The target is a tail assembly chaperone.

Target sequence: MTFEVPASQASIKQNQFEFKIPGERKGRSLPKMEFLPLGIRNRMAQAAKPLQAAEEAGRKPSDDELEAMGQVQLDLLERYSPGVTDALDETQLSALLVAWQEASGISVGE

Starting binder: MRNRLLFFNRRTGFLVFLPVDREERRRVVRELREIAREHRRNGGDRAALQADKRALLARRYPRYPDSMLIVDDEDVSVFNL

Predicted complex (target, then binder):
């Protein structure tokens, strides 16, 4: 007897953020942020803690703290869209992250 | 290439940046310094300082509410003002 984990809400089309890279024929998708796996959300939260602490203390985050959060973001994009961090420049990746946040409603609707 | 503003979104934890010209970057940094100077004169309340910084950013960059601004140019750090 094997317990079957129910299908993730992330697989539902309405819970996907869709985008296209210039020059690619097919679109790509990412789950909206509220449907990310718990382990990923925990890694994001852990990387964010030093940045939040720096703001509360009135100090500039270190380069290592910024790089740690940046790496989590790149790993996340690569997990769901392999090759995207090699296909886009820094400005394009930042625009993609902004659009993903907006589509997810996390930064606007709260 | 230091003509950018680096934002940390407190709700999502994401770092994003906004390319800006040098004059806009200088204006934002100057306004943040003025806010910090005023708070030092008035006793240095960190919560009020952060609220005034957030109000400035929300006015200037409405797509980045509840964000922390990080200036990655070594000339000025908004956290050391």
């Amino acid at each position: 007897m094997t317990f079957e984990v129910p299908a993730s809400q992330a697989s539902i089309k309405q819970n996907q953020f869709e985008f296209k890279i210039p020059g690619e024929r097919k679109g790509r998708s990412l789950p909206k942020m509220e449907f990310l796996p718990l382990g990923i959300r925990n890694r994001m939260a852990q990387a964010a803690k030093p940045l939040q602490a720096a703001e509360e203390a009135g100090r500039k985050p270190s380069d290592d703290e910024l790089e740690a959060m940046g790496q989590v973001q790149l790993d996340l994009l690569e997990r769901y869209s392999p090759g995207v961090t090699d296909a886009l420049d820094e400005t394009q990746l930042s625009a993609l992250l902004v659009a993903w946040q907006e589509a997810s409603g996390i930064s606007v609707g709260e | 290439m230091r003509n950018r503003l680096l934002f940390f979104n407190r709700r999502t934890g994401f770092l994003v940046f906004l390319p800006v010209d040098r004059e806009e970057r200088r204006r934002v940094v100057r306004e943040l310094r003025e806010i910090a100077r005023e708070h030092r004169r008035n006793g240095g309340d960190r919560a009020a300082l952060q609220a005034d910084k957030r109000a400035l950013l929300a006015r200037r960059y409405p797509r980045y509410p509840d964000s922390m601004l990080i200036v990655d140019d070594e000339d000025v750090s908004v956290f050391n003002l």

Every structure and every effect on binding here is a computed estimate, and none has been measured.

The first mutant swaps R to H at position 11 and T to H at position 12. Predicted binding suffers badly, and no reliable docking emerges. In the starting binder, loop residue R11 hydrogen-bonds to the backbone of target E110, while T12 lies against target M33, Q101 and I106 and hydrogen-bonds to Q101. Histidine may be too short for the first job and too bulky for the second.

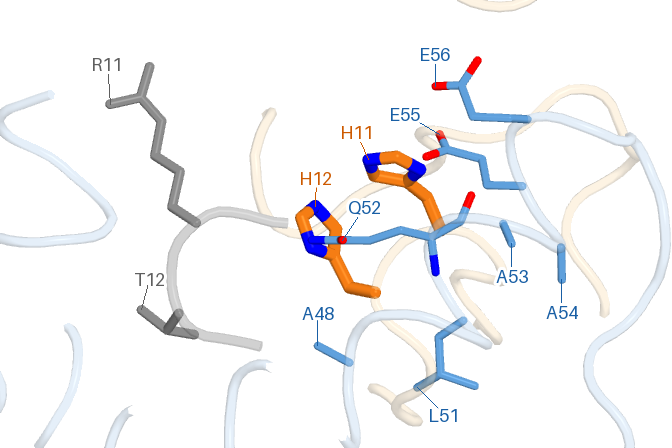
R to H at 11 and T to H at 12, overlaid on the earlier pose near target L51, Q52 and E55, with old side chains gray, new ones orange and target residues blue. Each close-up shows one of several predicted models, with close polar atoms joined by dashes; some don't hold up in repeat predictions, and the text doesn't count them.

Next come F to Y at position 14 and F to M at position 17, both on the binder's second strand. These probably leave it binding far less tightly, with no dependable placement. F14 sits in a largely nonpolar pocket that includes target M33, M44, L76, L97 and W100, where an added hydroxyl may be unwelcome. Methionine also removes the ring that meets target E90, T91 and S94.

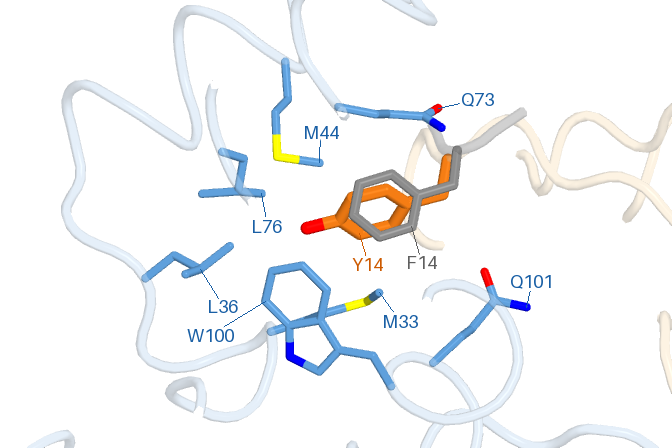
F to Y at 14, among target M33, M44, L76 and W100.

Under L to F at position 15 and R to N at position 54, modelled binding is impaired. The larger F15 still touches target L51, L66 and M69, but its backbone hydrogen bond to Q73 is gone and the binder shifts, suggesting crowding. On the binder's second helix, neutral N54 cannot keep arginine's salt bridge to target E55.

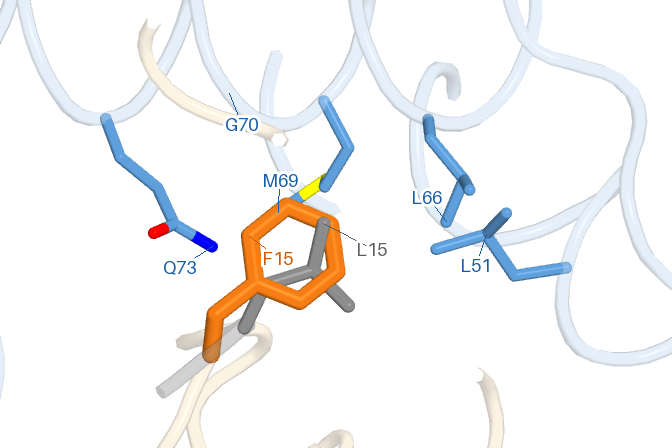
L to F at 15, beside target L51, L66, M69 and Q73.

With F to L at position 14 and Q to N at position 50, predicted binding improves, and this mutant becomes the baseline. L14 gives up target M44 and L76 but stays nonpolar and keeps the rest of the pocket. On the second helix, Q50 only grazed target E55, whereas the shorter N50 hydrogen-bonds to its backbone. That bond may help, though the two swaps cannot be credited separately.

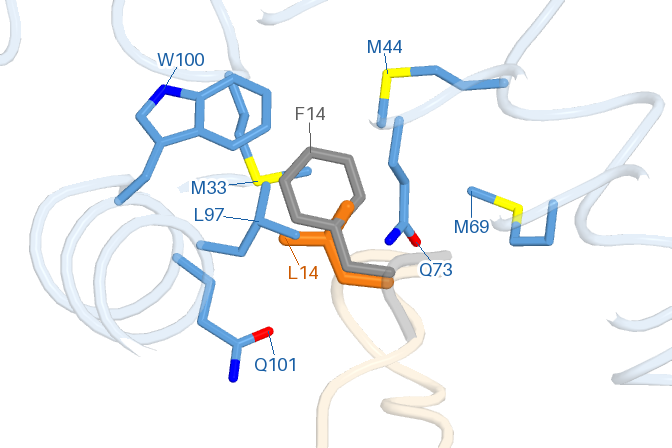
F to L at 14, among target M33, Q73, L97 and W100.

Swapping F to M at position 8 and N to D at position 9, on the first strand, probably loosens binding. F8 covers target A48, L51 and Q52, while M8 reaches only L51. The baseline's N9 hydrogen-bonds to target Q101, and D9 does not, perhaps because a carboxylate cannot donate a hydrogen bond as an amide can.

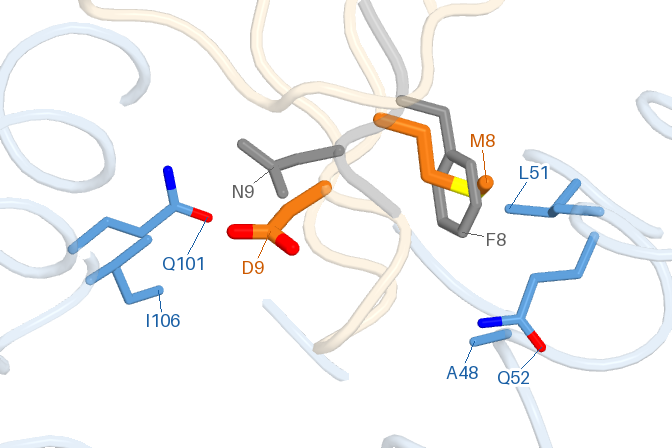
F to M at 8 and N to D at 9, with target A48, L51, Q52 and Q101.

Expected binding under R to Q at position 46 and V to S at position 76 is improved, and both swaps join the baseline. Helix residue 46 moves its contact from target A57 to G58, and loop residue 76, previously without a steady partner, just brushes target K60. Binder R10 gains a backbone hydrogen bond to target Q52, but other contacts vanish, so the gain has no clear explanation.

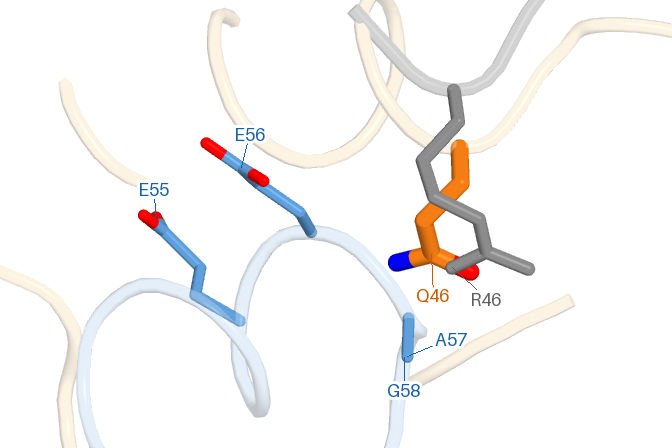
R to Q at 46, near target A57 and G58.

For R to S at position 54 and R to V at position 63, predicted binding suffers. Two salt bridges disappear, from binder R54 to target E55 and from the binder's loop residue R63 to target E102. Short, uncharged side chains offer these glutamates little, which likely accounts for the decline.

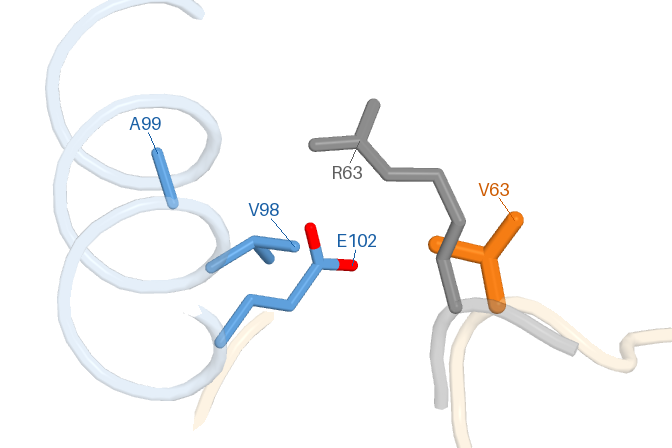
R to V at 63, near target V98 and E102.

Changing R to N at position 63 and D to N at position 72 probably leaves the binder holding much less tightly. Loop residue 72, which only skimmed target K60, now hydrogen-bonds to target D63. However, binder N63 has no lasting contact, and the new bond apparently cannot make up for losses that include the E102 salt bridge.

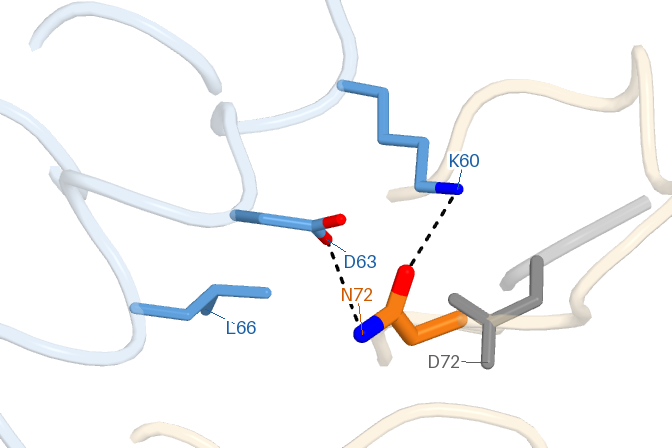
D to N at 72, near target K60 and D63.

Modelled binding under T to G at position 12 and G to E at position 13 is severely impaired, with no trustworthy complex. Glycine removes the side chain that bonds to target Q101. Binder G13 starts the second strand close to target A48, M69 and Q73, where there may be little room for a long, charged group.

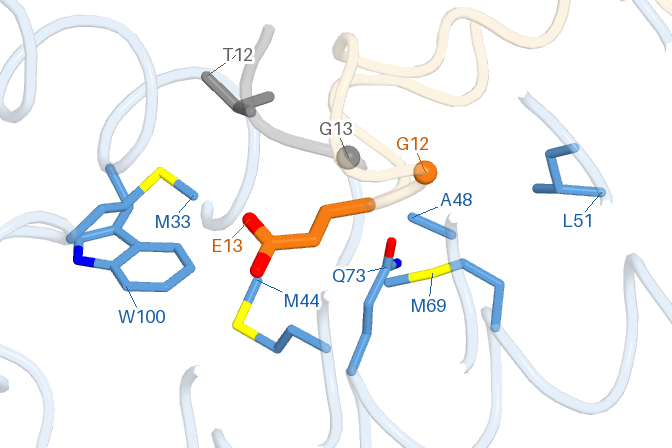
T to G at 12 and G to E at 13, overlaid on the earlier pose near target M33, A48, M69 and Q73.

With N back to Q at position 50 and Y to V at position 64, predicted binding falls sharply. Q50 keeps the hydrogen bond to the backbone of target E55, so that bond does not require asparagine. In the binder's loop, the small V64 loses tyrosine's contact with target V98. The binder shifts and its R10 loses a salt bridge to E55, so the ring may help to steady the docking.

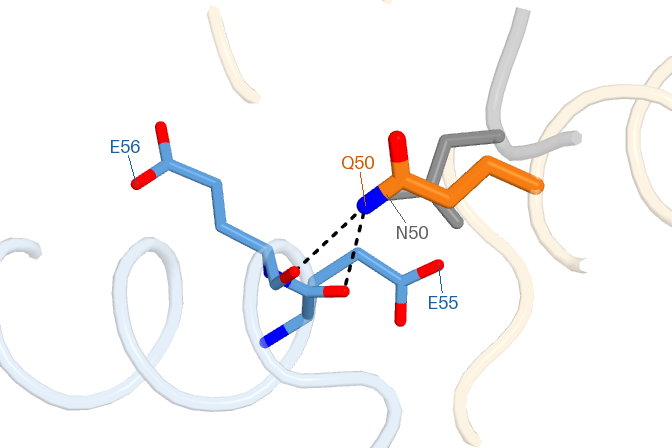
N to Q at 50, beside target E55 and E56.

Swapping V to L at position 16 and Q to T at position 46 probably weakens binding. On the second strand, L16 meets target L97 and V98 just as valine does, while T46 leaves target G58 and scarcely reaches E56. The hydrogen bonds from binder N9 and R10 also lapse, hinting at a disturbed fit.

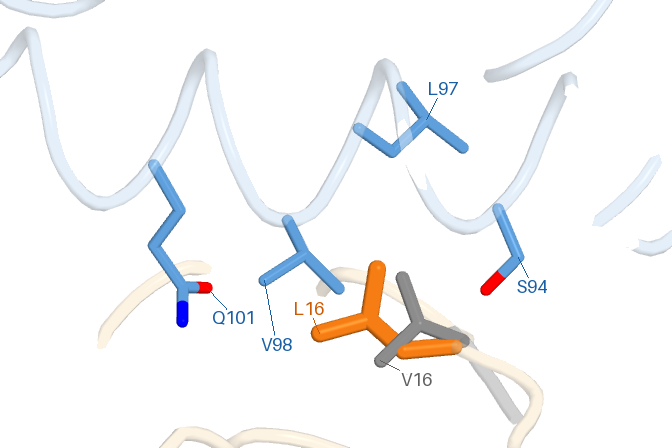
V to L at 16, beside target L97 and V98.

Under T to G at position 12 and V to A at position 16, expected binding is greatly impaired, and the binder finds no convincing position. Both swaps strip away side-chain bulk, one facing target M33 and Q101, the other facing L97 and V98. The likely cost is poorly filled space in the middle of the interface.

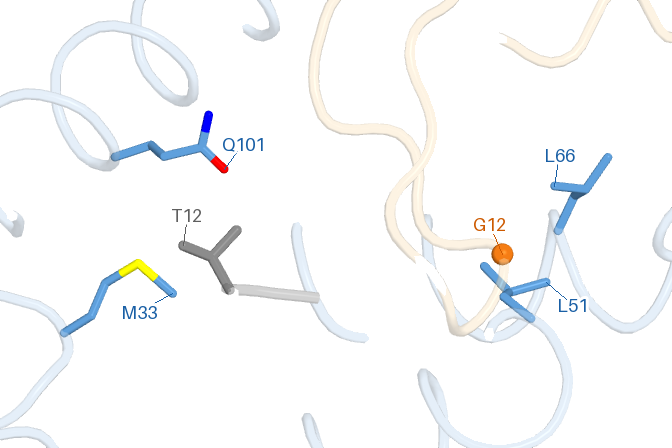
T to G at 12, overlaid on the earlier pose with target M33 and Q101.

As for N to R at position 9 and R to K at position 54, predicted binding suffers heavily, leaving the docking unresolved. Arginine may be too long to reproduce N9's bond to target Q101. Lysine keeps the positive charge that pairs with target E55, but that alone does not preserve this mutant's fit.

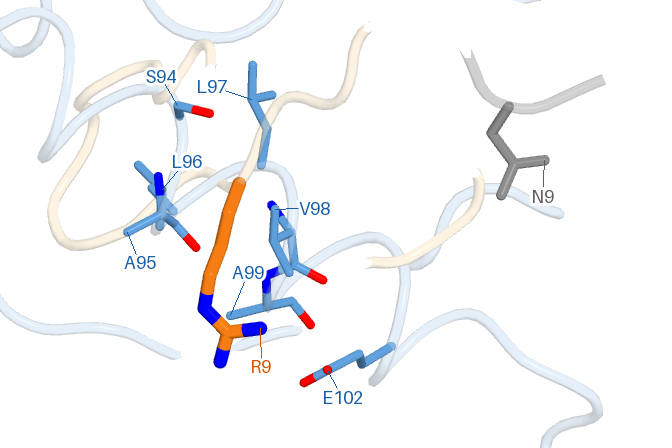
N to R at 9, overlaid on the earlier pose near target V98 and E102.

Changing R to P at position 63 and V to I at position 71 probably makes binding far weaker. Loop residue 71 hardly touches target K60 in either form. Proline forfeits the salt bridge to target E102 and may also constrain the loop, making it the likelier cause.

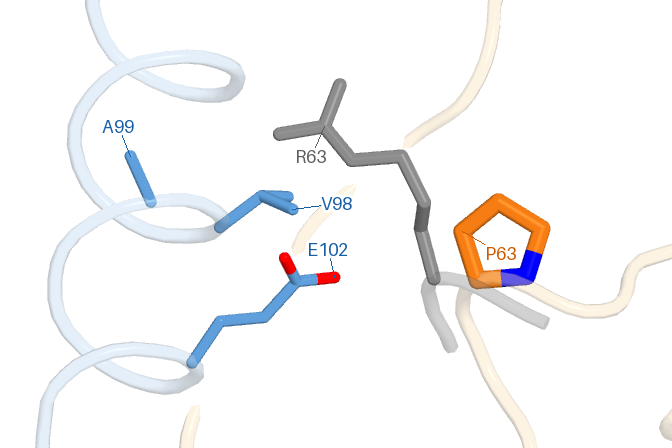
R to P at 63, near target V98 and E102.

Modelled binding under L to H at position 14 and R to T at position 54 is strongly impaired. H14 keeps leucine's neighbours, adds target M44 and hydrogen-bonds to target Q73, yet burying a polar ring may cost more than these contacts return. T54 also loses the salt bridge to target E55.

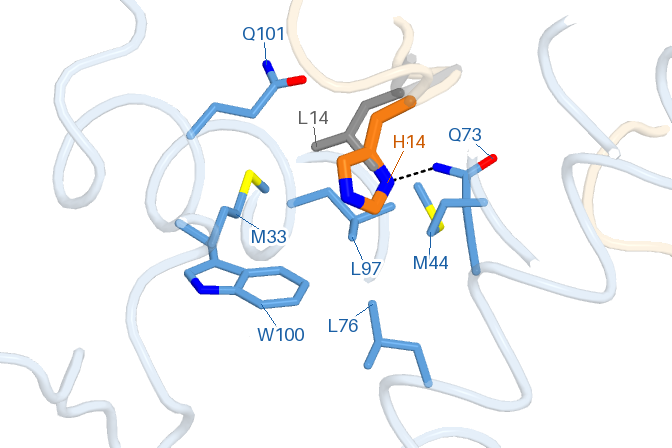
L to H at 14, among target M33, M44, Q73 and W100.

With R to Y at position 10 and L to K at position 15, predicted binding drops steeply, and no credible arrangement appears. Tyrosine cannot replace R10's salt bridge to target E55. Lysine would put a charge where leucine rests against nonpolar target L66 and M69, presumably a poor match.

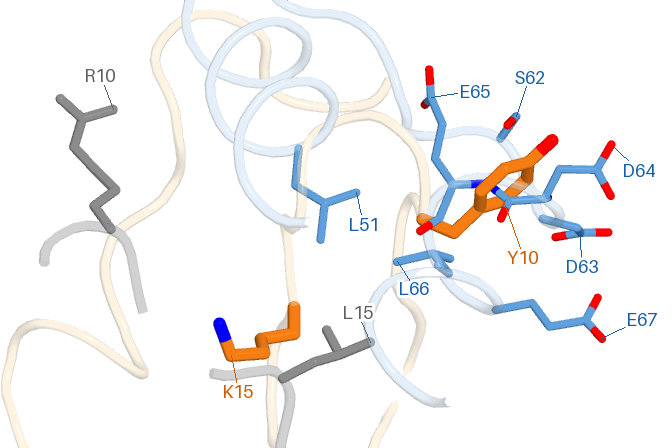
R to Y at 10 and L to K at 15, overlaid on the earlier pose near target L51 and L66.

Swapping F to A at position 8 and F to L at position 17 probably leaves binding less tight. A8 retains only a trace of contact with target L51. L17 keeps target E90 and the backbone hydrogen bond to S94, but no longer lies against T91 and S94. Both sites seem to benefit from a broad ring.

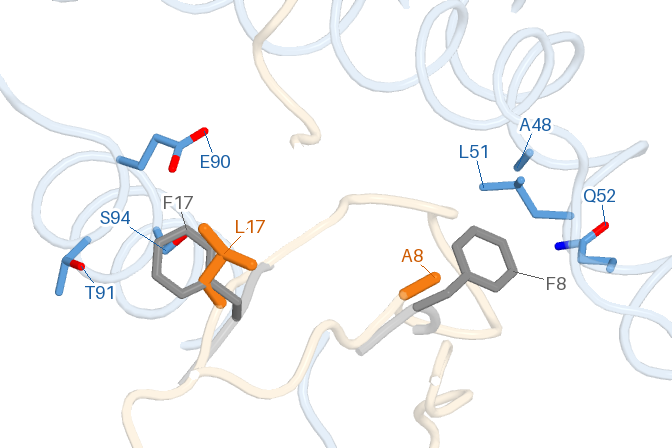
F to A at 8 and F to L at 17, with target L51, Q52, E90, T91 and S94.

The best design is therefore the baseline carrying F to L at 14, Q to N at 50, R to Q at 46 and V to S at 76. It is predicted to bind far better than the start, with a confidently modelled interface.

Final binder: MRNRLLFFNRRTGLLVFLPVDREERRRVVRELREIAREHRRNGGDQAALNADKRALLARRYPRYPDSMLIVDDEDSSVFNL

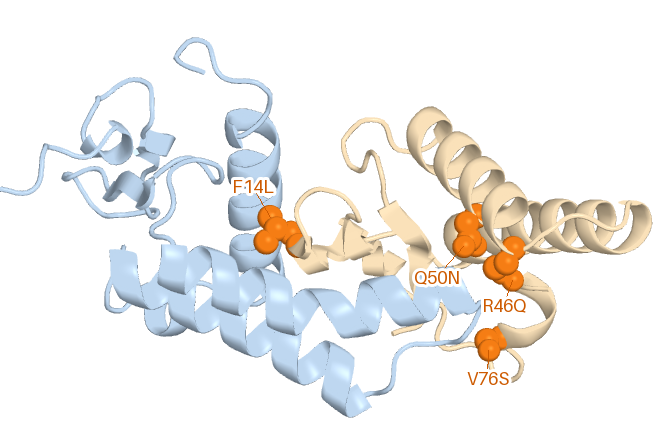
The final complex, with the target pale blue, the binder pale orange and side chains that differ from the start as orange spheres.

Because swaps came in pairs, each position's preference is an inference. The predictions favor a nonpolar second strand on the binder: leucine at 14 against target M33 and W100, leucine at 15 against L66 and M69, and valine at 16 against L97 and V98, with backbone hydrogen bonds from binder 15 and 17 to target Q73 and S94. Aromatic rings at binder 8, 17 and 64 cover target L51, T91 and V98, respectively.

Around this core, they favor small polar side chains, binder N9 and T12, bonding to target Q101, and the amides Q46 and N50 beside target G58 and E55. Arginines at binder 10 and 54 pair with target E55, and one at 63 pairs with E102. The changes to avoid are polar or charged groups at binder 14 and 15, extra bulk at 9, 12, 13 and 15, smaller side chains at 8, 12, 16, 17 and 64, and the loss of those arginines.